Nanobody side chains at an arginine-bearing site on a Pedobacter capsid protein

One arginine stands out in this site on the target, a capsid protein from Pedobacter. All three binding loops (CDRs) of the starting nanobody converge on it, beside a hydrophobic patch edged with charged residues. Every structure and effect described here comes from comparing computed models of the complex, and none is measured.

Target sequence: MARINNGILGGIQGNAGPVEGYVRYGVAYVRGKKRKRTTPPTPREKIQRKRMEVVNNFTNSMTDYIRIGFEEAAEGRPITPNNAAKSYQLLHALHGEYPNISINYATARLTQGILELPLNPEATAEGNGVRFNWTYNTALNWSNRGARVMVLVYAEETGKSFYQFIGARITEETDFLEMPTEVKGLQLHAYMSFVADDRRSISNSIYLGNLII

Starting nanobody: EVQLVESGGGLVQPGGSLRLSCAASRFNFLLYYMYWVRQAPGKGLEWVSEISTLGTTTKYPDSVKGRFTISRDNAKNTLYLQMNSLRPEDTAVYYCAATLFLRKPKSPEDLDYRGQGTLVTVSS

Computed backbone of the complex, before any changes:
């Protein structure tokens, strides 16, 4: 994909050649033109388009969440946090055969980093929302005592995500995400991460299963 | 669109005090480290202060440490700078600024958002 970053490009070559450029994170490129397709896509191209479609439909509901969740993973690389997240799902979080390709929620990753997760994480339906619980042993992981939970719930049937970025402290061992009434009775997929704000560090996300409220 | 609106600048004599405020809107204030940066006439941007999302850590350069105090009120989406014992060299346009909390800025120019500034003049 190509983009011009903030007026980098003038036409460069005299009249003769196409100009190519594209934008990668932190780098600007120019691309003048591409050959028009005159044939139907090949079977391989159809599969790749479907894979990207499935990943985009999933990640587009949580753009702000994965921007934060992959900030550490994208740091110092010529790739945006959003594209790093999409690349991960393409490589690891799809299952099935064309045309029945879908997200493998258990292998999807919404945040990536080196902060350690606490023990026994779980999510359960509770009233009008989702209760998150975990076990944290300060003696085993003293340095993480200031971390806070990040949670996301994805409603499969609506394609919408609901999340909070800075929740309870890891030492509280519980937090609650209130859910809108529109998702009652629907398949929900829950994810949990931890963030250490003062160290600007985040954990990998963990899938906590599906549930119905 | 993010809005950062500074206020509280003005003319003050050396040794005096001022309190700057910055009203933040149209973004999730809790996700951002907040900053004061300043630009004296004919000079580049300079760090004045940094505060973490929950206010648990603050940083100051030696030029203002002990005289300036940054704080934030997350319930009101407001950032403050208390400036005491002001000196003529503190004369500058002061800007409220922000960056996403997991992003580590490398310079005062490398912040996600910056307001339009408020002028502080310290002179007799």

Numbering is sequential along each chain, without an antibody scheme. The arginine is target Arg200, and the patch includes target Ile68, Val195 and Ile202. Each mutant carries one or more swaps in the incumbent, the best binder so far.

1. The swap p.Arg103Val replaces a CDR3 arginine that rests against target Glu71 and makes a backbone hydrogen bond with target Arg200. It is expected to weaken binding, and the starting design stays. The mutant has no reliable placement, perhaps because short, neutral valine is a poorer partner for the glutamate.

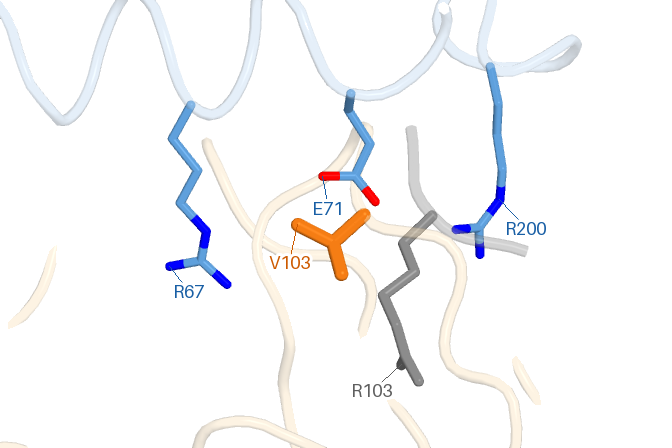
The swap p.Arg103Val, with the old side chain gray, the new one orange, and target Arg67, Glu71 and Arg200 blue. Each close-up shows one of several predicted models, with close polar atoms joined by dashes; a bond that most other predictions lack is treated as absent in the text.

2. In CDR3, p.Leu100Ala trims a leucine lying against Arg67 and Ile68 on a target helix. With it in place, the binder is predicted to roughly match the incumbent, which is retained. Alanine only grazes those residues, suggesting that this packing contributes little in the starting design.

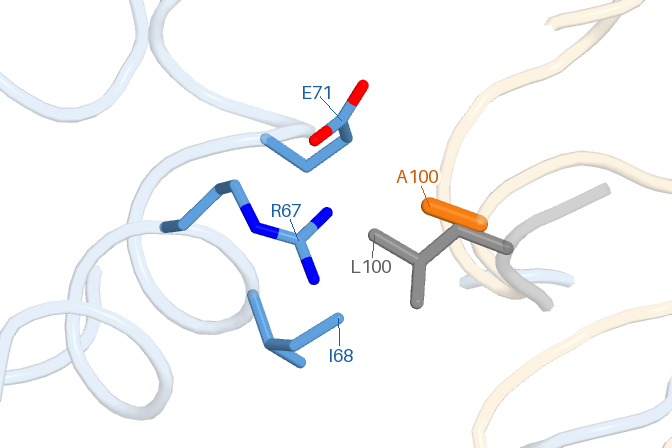
The swap p.Leu100Ala beside target Arg67, Ile68 and Glu71.

3. The swap p.Leu102Tyr enlarges a CDR3 leucine nestled among target Ile68, Glu71, Val195, Arg200, Ser201 and Ile202. As modelled, the nanobody now binds less readily, so leucine stays. No clear binding position emerges; the pocket may be too tight for an aromatic ring.

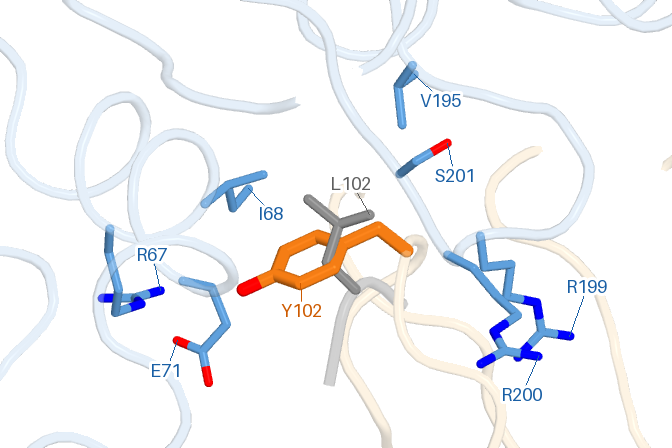
The swap p.Leu102Tyr among target Ile68, Glu71, Val195 and Arg200.

4. This mutant combines p.Phe101Ala, removing a CDR3 ring that touches target Ile68, Val195 and Asp197, with p.Leu102Phe in the adjoining pocket. The pair is expected to weaken binding and is dropped. The pose is uncertain, and either lost packing at 101 or crowding at 102 could be responsible.

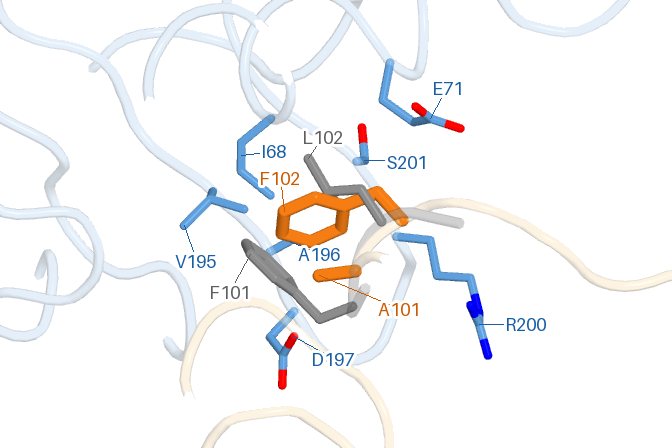
The swaps p.Phe101Ala and p.Leu102Phe near target Ile68, Val195, Asp197 and Arg200.

5. The swap p.Thr53Pro replaces a CDR2 threonine that touches and hydrogen-bonds to target Asp197, while p.Leu100Ile reshapes the side chain against target Arg67 and Ile68. With both in place, the binder is predicted to outperform the incumbent and succeeds it. Proline touches Asp197 without the hydrogen bond, and isoleucine keeps only Ile68. These contacts do not explain the gain. Proline may stiffen CDR2 usefully, but neither swap is tested alone.

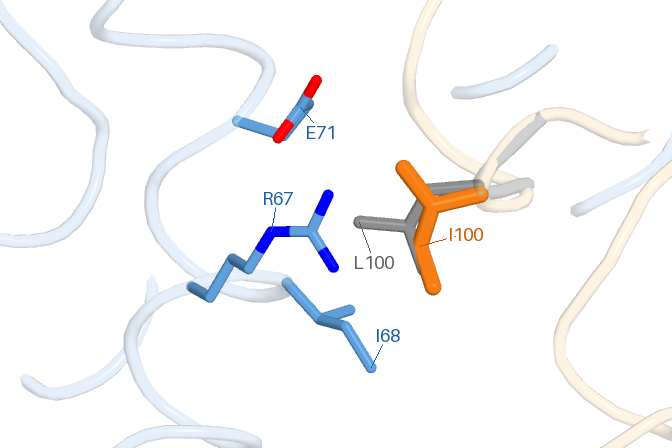
The swap p.Leu100Ile by target Arg67, Ile68 and Glu71, with the old binder overlaid on the new pose.

6. In CDR1, p.Tyr33Trp replaces a tyrosine that leans on target Arg200 and hydrogen-bonds to the backbone of target Asp197. The modelled nanobody now binds less readily, and tyrosine stays. Tryptophan still meets Arg200 but loses the hydrogen bond, which probably depends on the tyrosine hydroxyl.

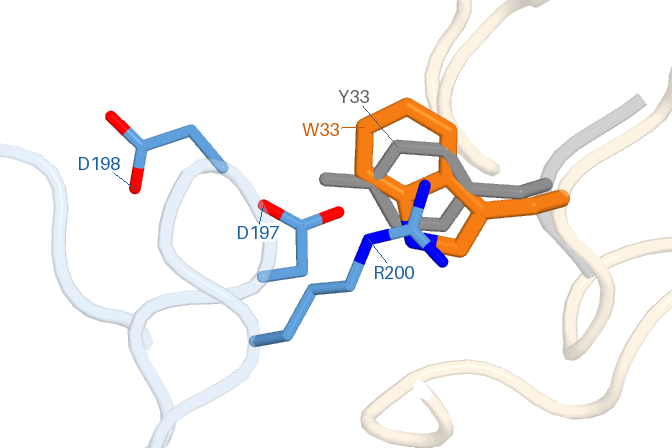
The swap p.Tyr33Trp beside target Asp197, Asp198 and Arg200.

7. The swap p.Arg103Asn puts a small polar residue where the binder's arginine meets target Glu71 and Arg200. It is expected to weaken binding greatly and is discarded. The complex cannot be modelled with confidence. Taken with the valine result, this suggests that position 103 needs length, positive charge or both.

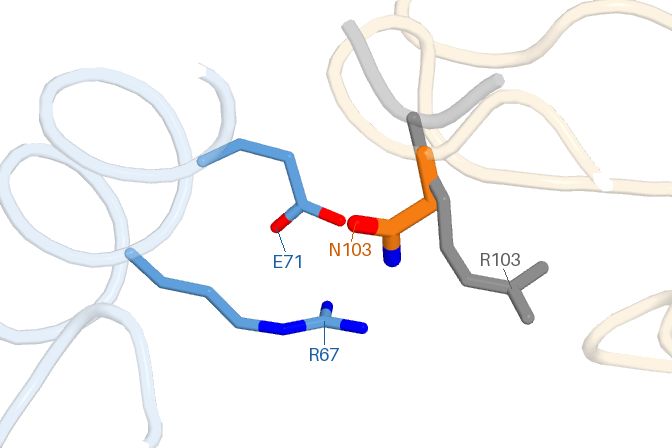
The swap p.Arg103Asn by target Arg67 and Glu71, with the mutant overlaid on the earlier pose.

8. Here p.Tyr33Trp, at the contact with target Asp197 and Arg200, joins p.Thr99Ala, at a CDR3 position with no consistent target contact. With both in place, the binder is predicted to fall far below the incumbent, which stands. No dependable pose results. Since p.Tyr33Trp alone costs less, binder Thr99 may help indirectly, perhaps by supporting the loop's shape.

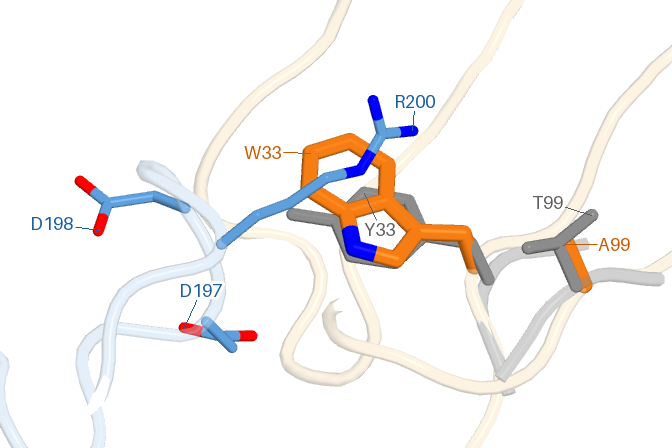
The swaps p.Tyr33Trp and p.Thr99Ala with target Asp197, Asp198 and Arg200.

9. The swaps p.Ile100Asp and p.Phe101Ala alter two neighbours that touch target Ile68, the second also reaching Val195 and Asp197. The nanobody is now computed to bind far less readily, and neither is kept. Its placement is unresolved. Removing both hydrophobic side chains and adding a charge probably leaves the target's nonpolar patch poorly covered.

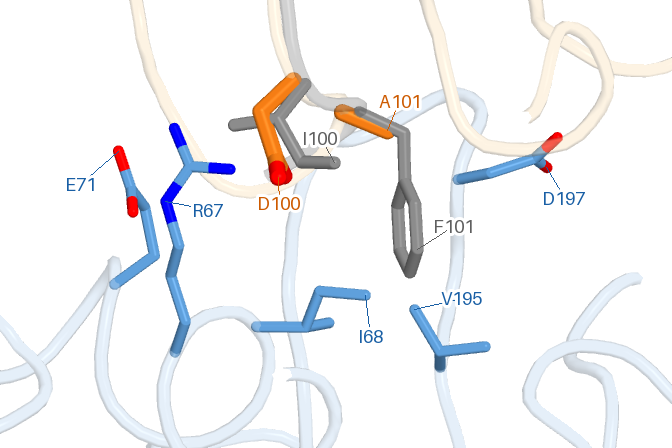
The swaps p.Ile100Asp and p.Phe101Ala near target Ile68, Val195 and Asp197, overlaid on the earlier pose.

10. The swap p.Phe101Glu replaces the ring against target Ile68, Val195 and Asp197, and p.Asp112Trp replaces a CDR3 aspartate salt-bridged to target Arg67. Together they are expected to weaken binding greatly and are dropped. No trustworthy pose emerges. Glutamate may be repelled by Asp197, and tryptophan cannot form the salt bridge, but the two costs cannot be separated.

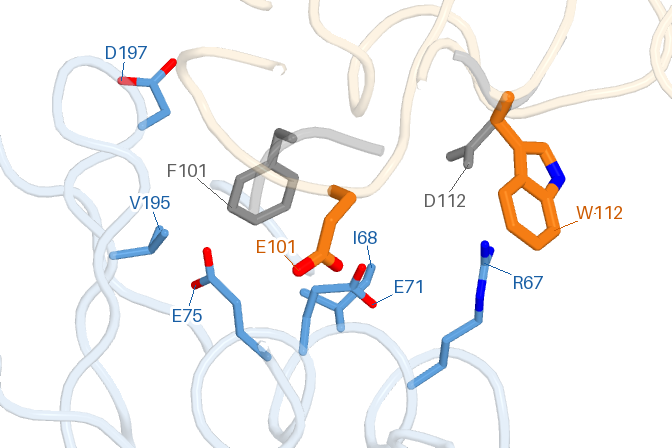
The swaps p.Phe101Glu and p.Asp112Trp near target Arg67, Ile68 and Asp197, overlaid on the earlier pose.

11. This mutant pairs p.Arg26Gln, at a CDR1 position without lasting target contact, with p.Phe101Leu, against target Ile68, Val195 and Asp197. With both in place, the binder is predicted to far outperform the incumbent and replaces it. Binder Gln26 gains no steady partner, while Leu101 keeps all three and adds target Ile166. The pose shifts: binder Leu54 now touches Asp197 and makes a backbone hydrogen bond with it, and binder Lys59 approaches the similarly charged target Arg200. Leucine may allow better seating than the ring, although the swap at 26 could also contribute.

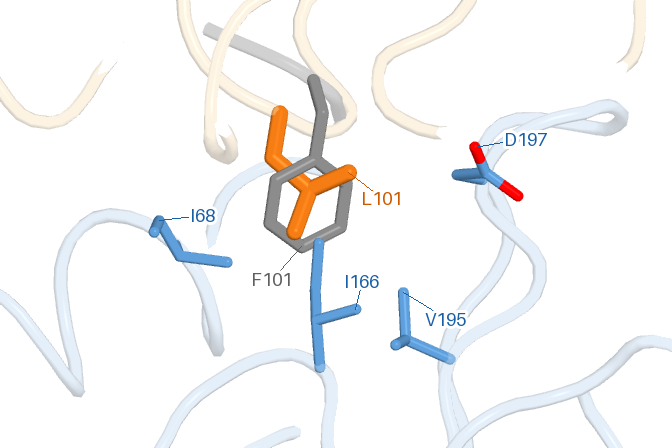
The swap p.Phe101Leu among target Ile68, Ile166, Val195 and Asp197.

12. The swap p.Ile100Leu restores the original residue where isoleucine touches only target Ile68. As modelled, the nanobody now binds more readily and becomes the incumbent. The pose shifts again, and leucine reaches target Arg67 as well as Ile68. Branching farther from the backbone seems to suit this helix surface.

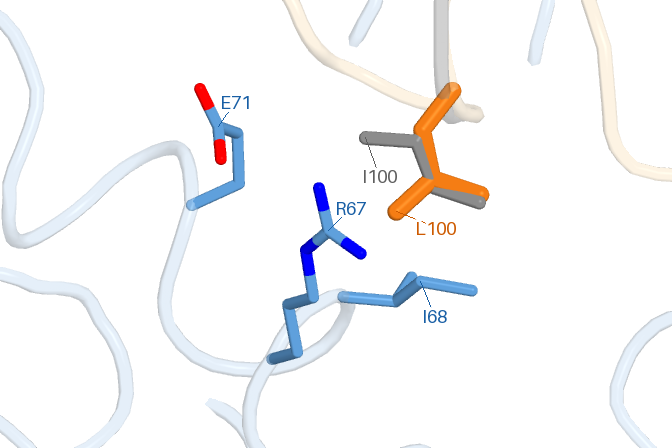
The swap p.Ile100Leu beside target Arg67, Ile68 and Glu71.

13. The swaps p.Leu100Pro and p.Leu101Ile change the leucines that together cover target Arg67, Ile68, Val195 and Asp197. They are expected to weaken binding greatly, so both leucines stay. Proline makes no sustained contact, isoleucine misses Val195, and binder Lys59 leaves target Arg200. Proline may distort the loop, or isoleucine's shape may fit the patch poorly.

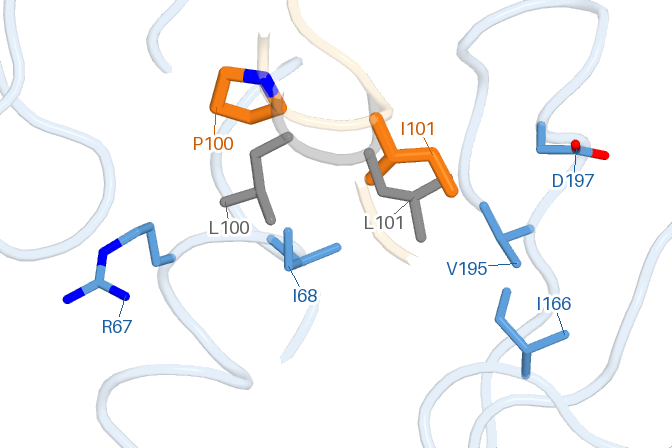
The swaps p.Leu100Pro and p.Leu101Ile near target Arg67, Ile68, Val195 and Asp197.

14. In CDR1, p.Leu31Phe enlarges a leucine resting on target Phe165. With it in place, the binder is predicted to trail the incumbent by a wide margin and is discarded. The ring still touches Phe165, but the pose moves. Binder Tyr33 loses its packing against target Asp197, Leu54 its backbone hydrogen bond there, and Lys59 its proximity to target Arg200. The added bulk probably displaces these other contacts.

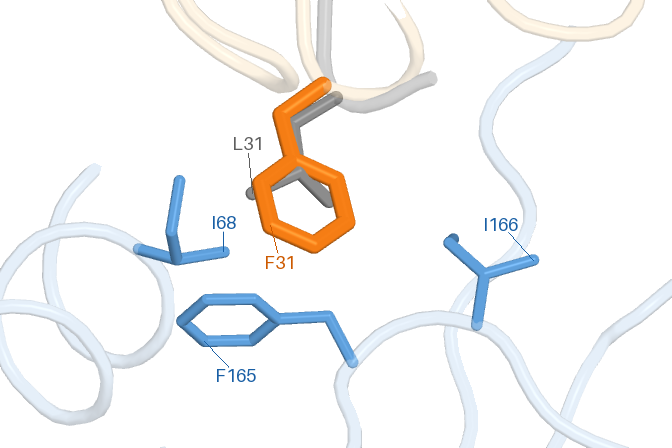
The swap p.Leu31Phe beside target Ile68, Phe165 and Ile166.

15. In CDR2, p.Glu50Asp shortens the salt-bridge partner of target Arg200, while p.Leu54His replaces a leucine that touches target Arg148 and Asp197, with a backbone hydrogen bond to the latter. The modelled nanobody now binds less readily, and the incumbent stands. Aspartate scarcely reaches Arg200, and binder Lys59 is no longer near it. Histidine touches target Ile166 and Arg148, hydrogen-bonding to the arginine, but leaves Asp197. The lost interactions apparently outweigh the new ones.

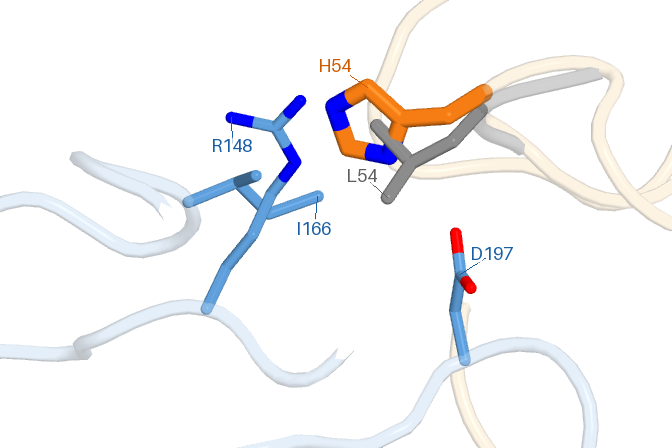
The swap p.Leu54His by target Arg148, Ile166 and Asp197, with the old binder overlaid on the new pose.

16. The swaps p.Leu102Phe and p.Arg103Val alter the pocket-filling leucine and its neighbour, both in contact with target Glu71 and Arg200. They are expected to weaken binding greatly and are not kept. The binder cannot be placed reliably. Crowding at 102 may compound the loss of arginine at 103.

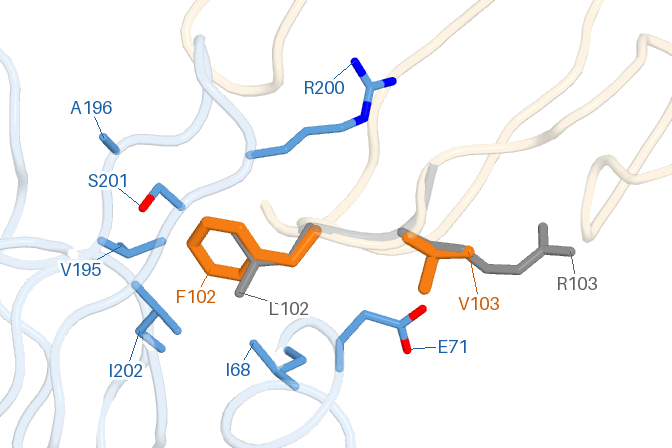
The swaps p.Leu102Phe and p.Arg103Val near target Ile68, Glu71, Val195 and Arg200, overlaid on the earlier pose.

The best design is mutant 12, which differs from the start by p.Arg26Gln, p.Thr53Pro and p.Phe101Leu. It is predicted to bind far better than the starting nanobody, through a confidently modelled interface.

Final sequence: EVQLVESGGGLVQPGGSLRLSCAASQFNFLLYYMYWVRQAPGKGLEWVSEISPLGTTTKYPDSVKGRFTISRDNAKNTLYLQMNSLRPEDTAVYYCAATLLLRKPKSPEDLDYRGQGTLVTVSS

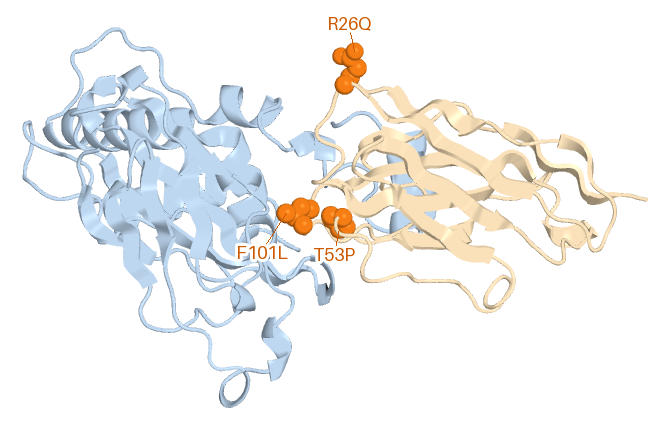
The final complex, with the target pale blue, the binder pale orange and side chains that differ from the start as orange spheres.

For this target, the predictions favor leucines at binder positions 100 to 102, covering the patch around target Ile68 and Val195, although alanine at 100 is tolerated in the starting design. They also favor polar partners around target Arg200: a salt bridge from binder Glu50, a hydrogen bond from Tyr35 and a backbone hydrogen bond from Arg103, which also lies against target Glu71. Binder Tyr33, Pro53 and Leu54 hold target Asp197, while binder Lys104 pairs with target Glu75.

The models disfavor aromatic rings at binder positions 31 and 102, tryptophan at 33 and short, neutral residues at 103. Evidence from paired swaps alone also argues against aspartate or proline at 100; alanine, glutamate or isoleucine at 101; histidine at 54; and giving up Glu50, Thr99 or Asp112.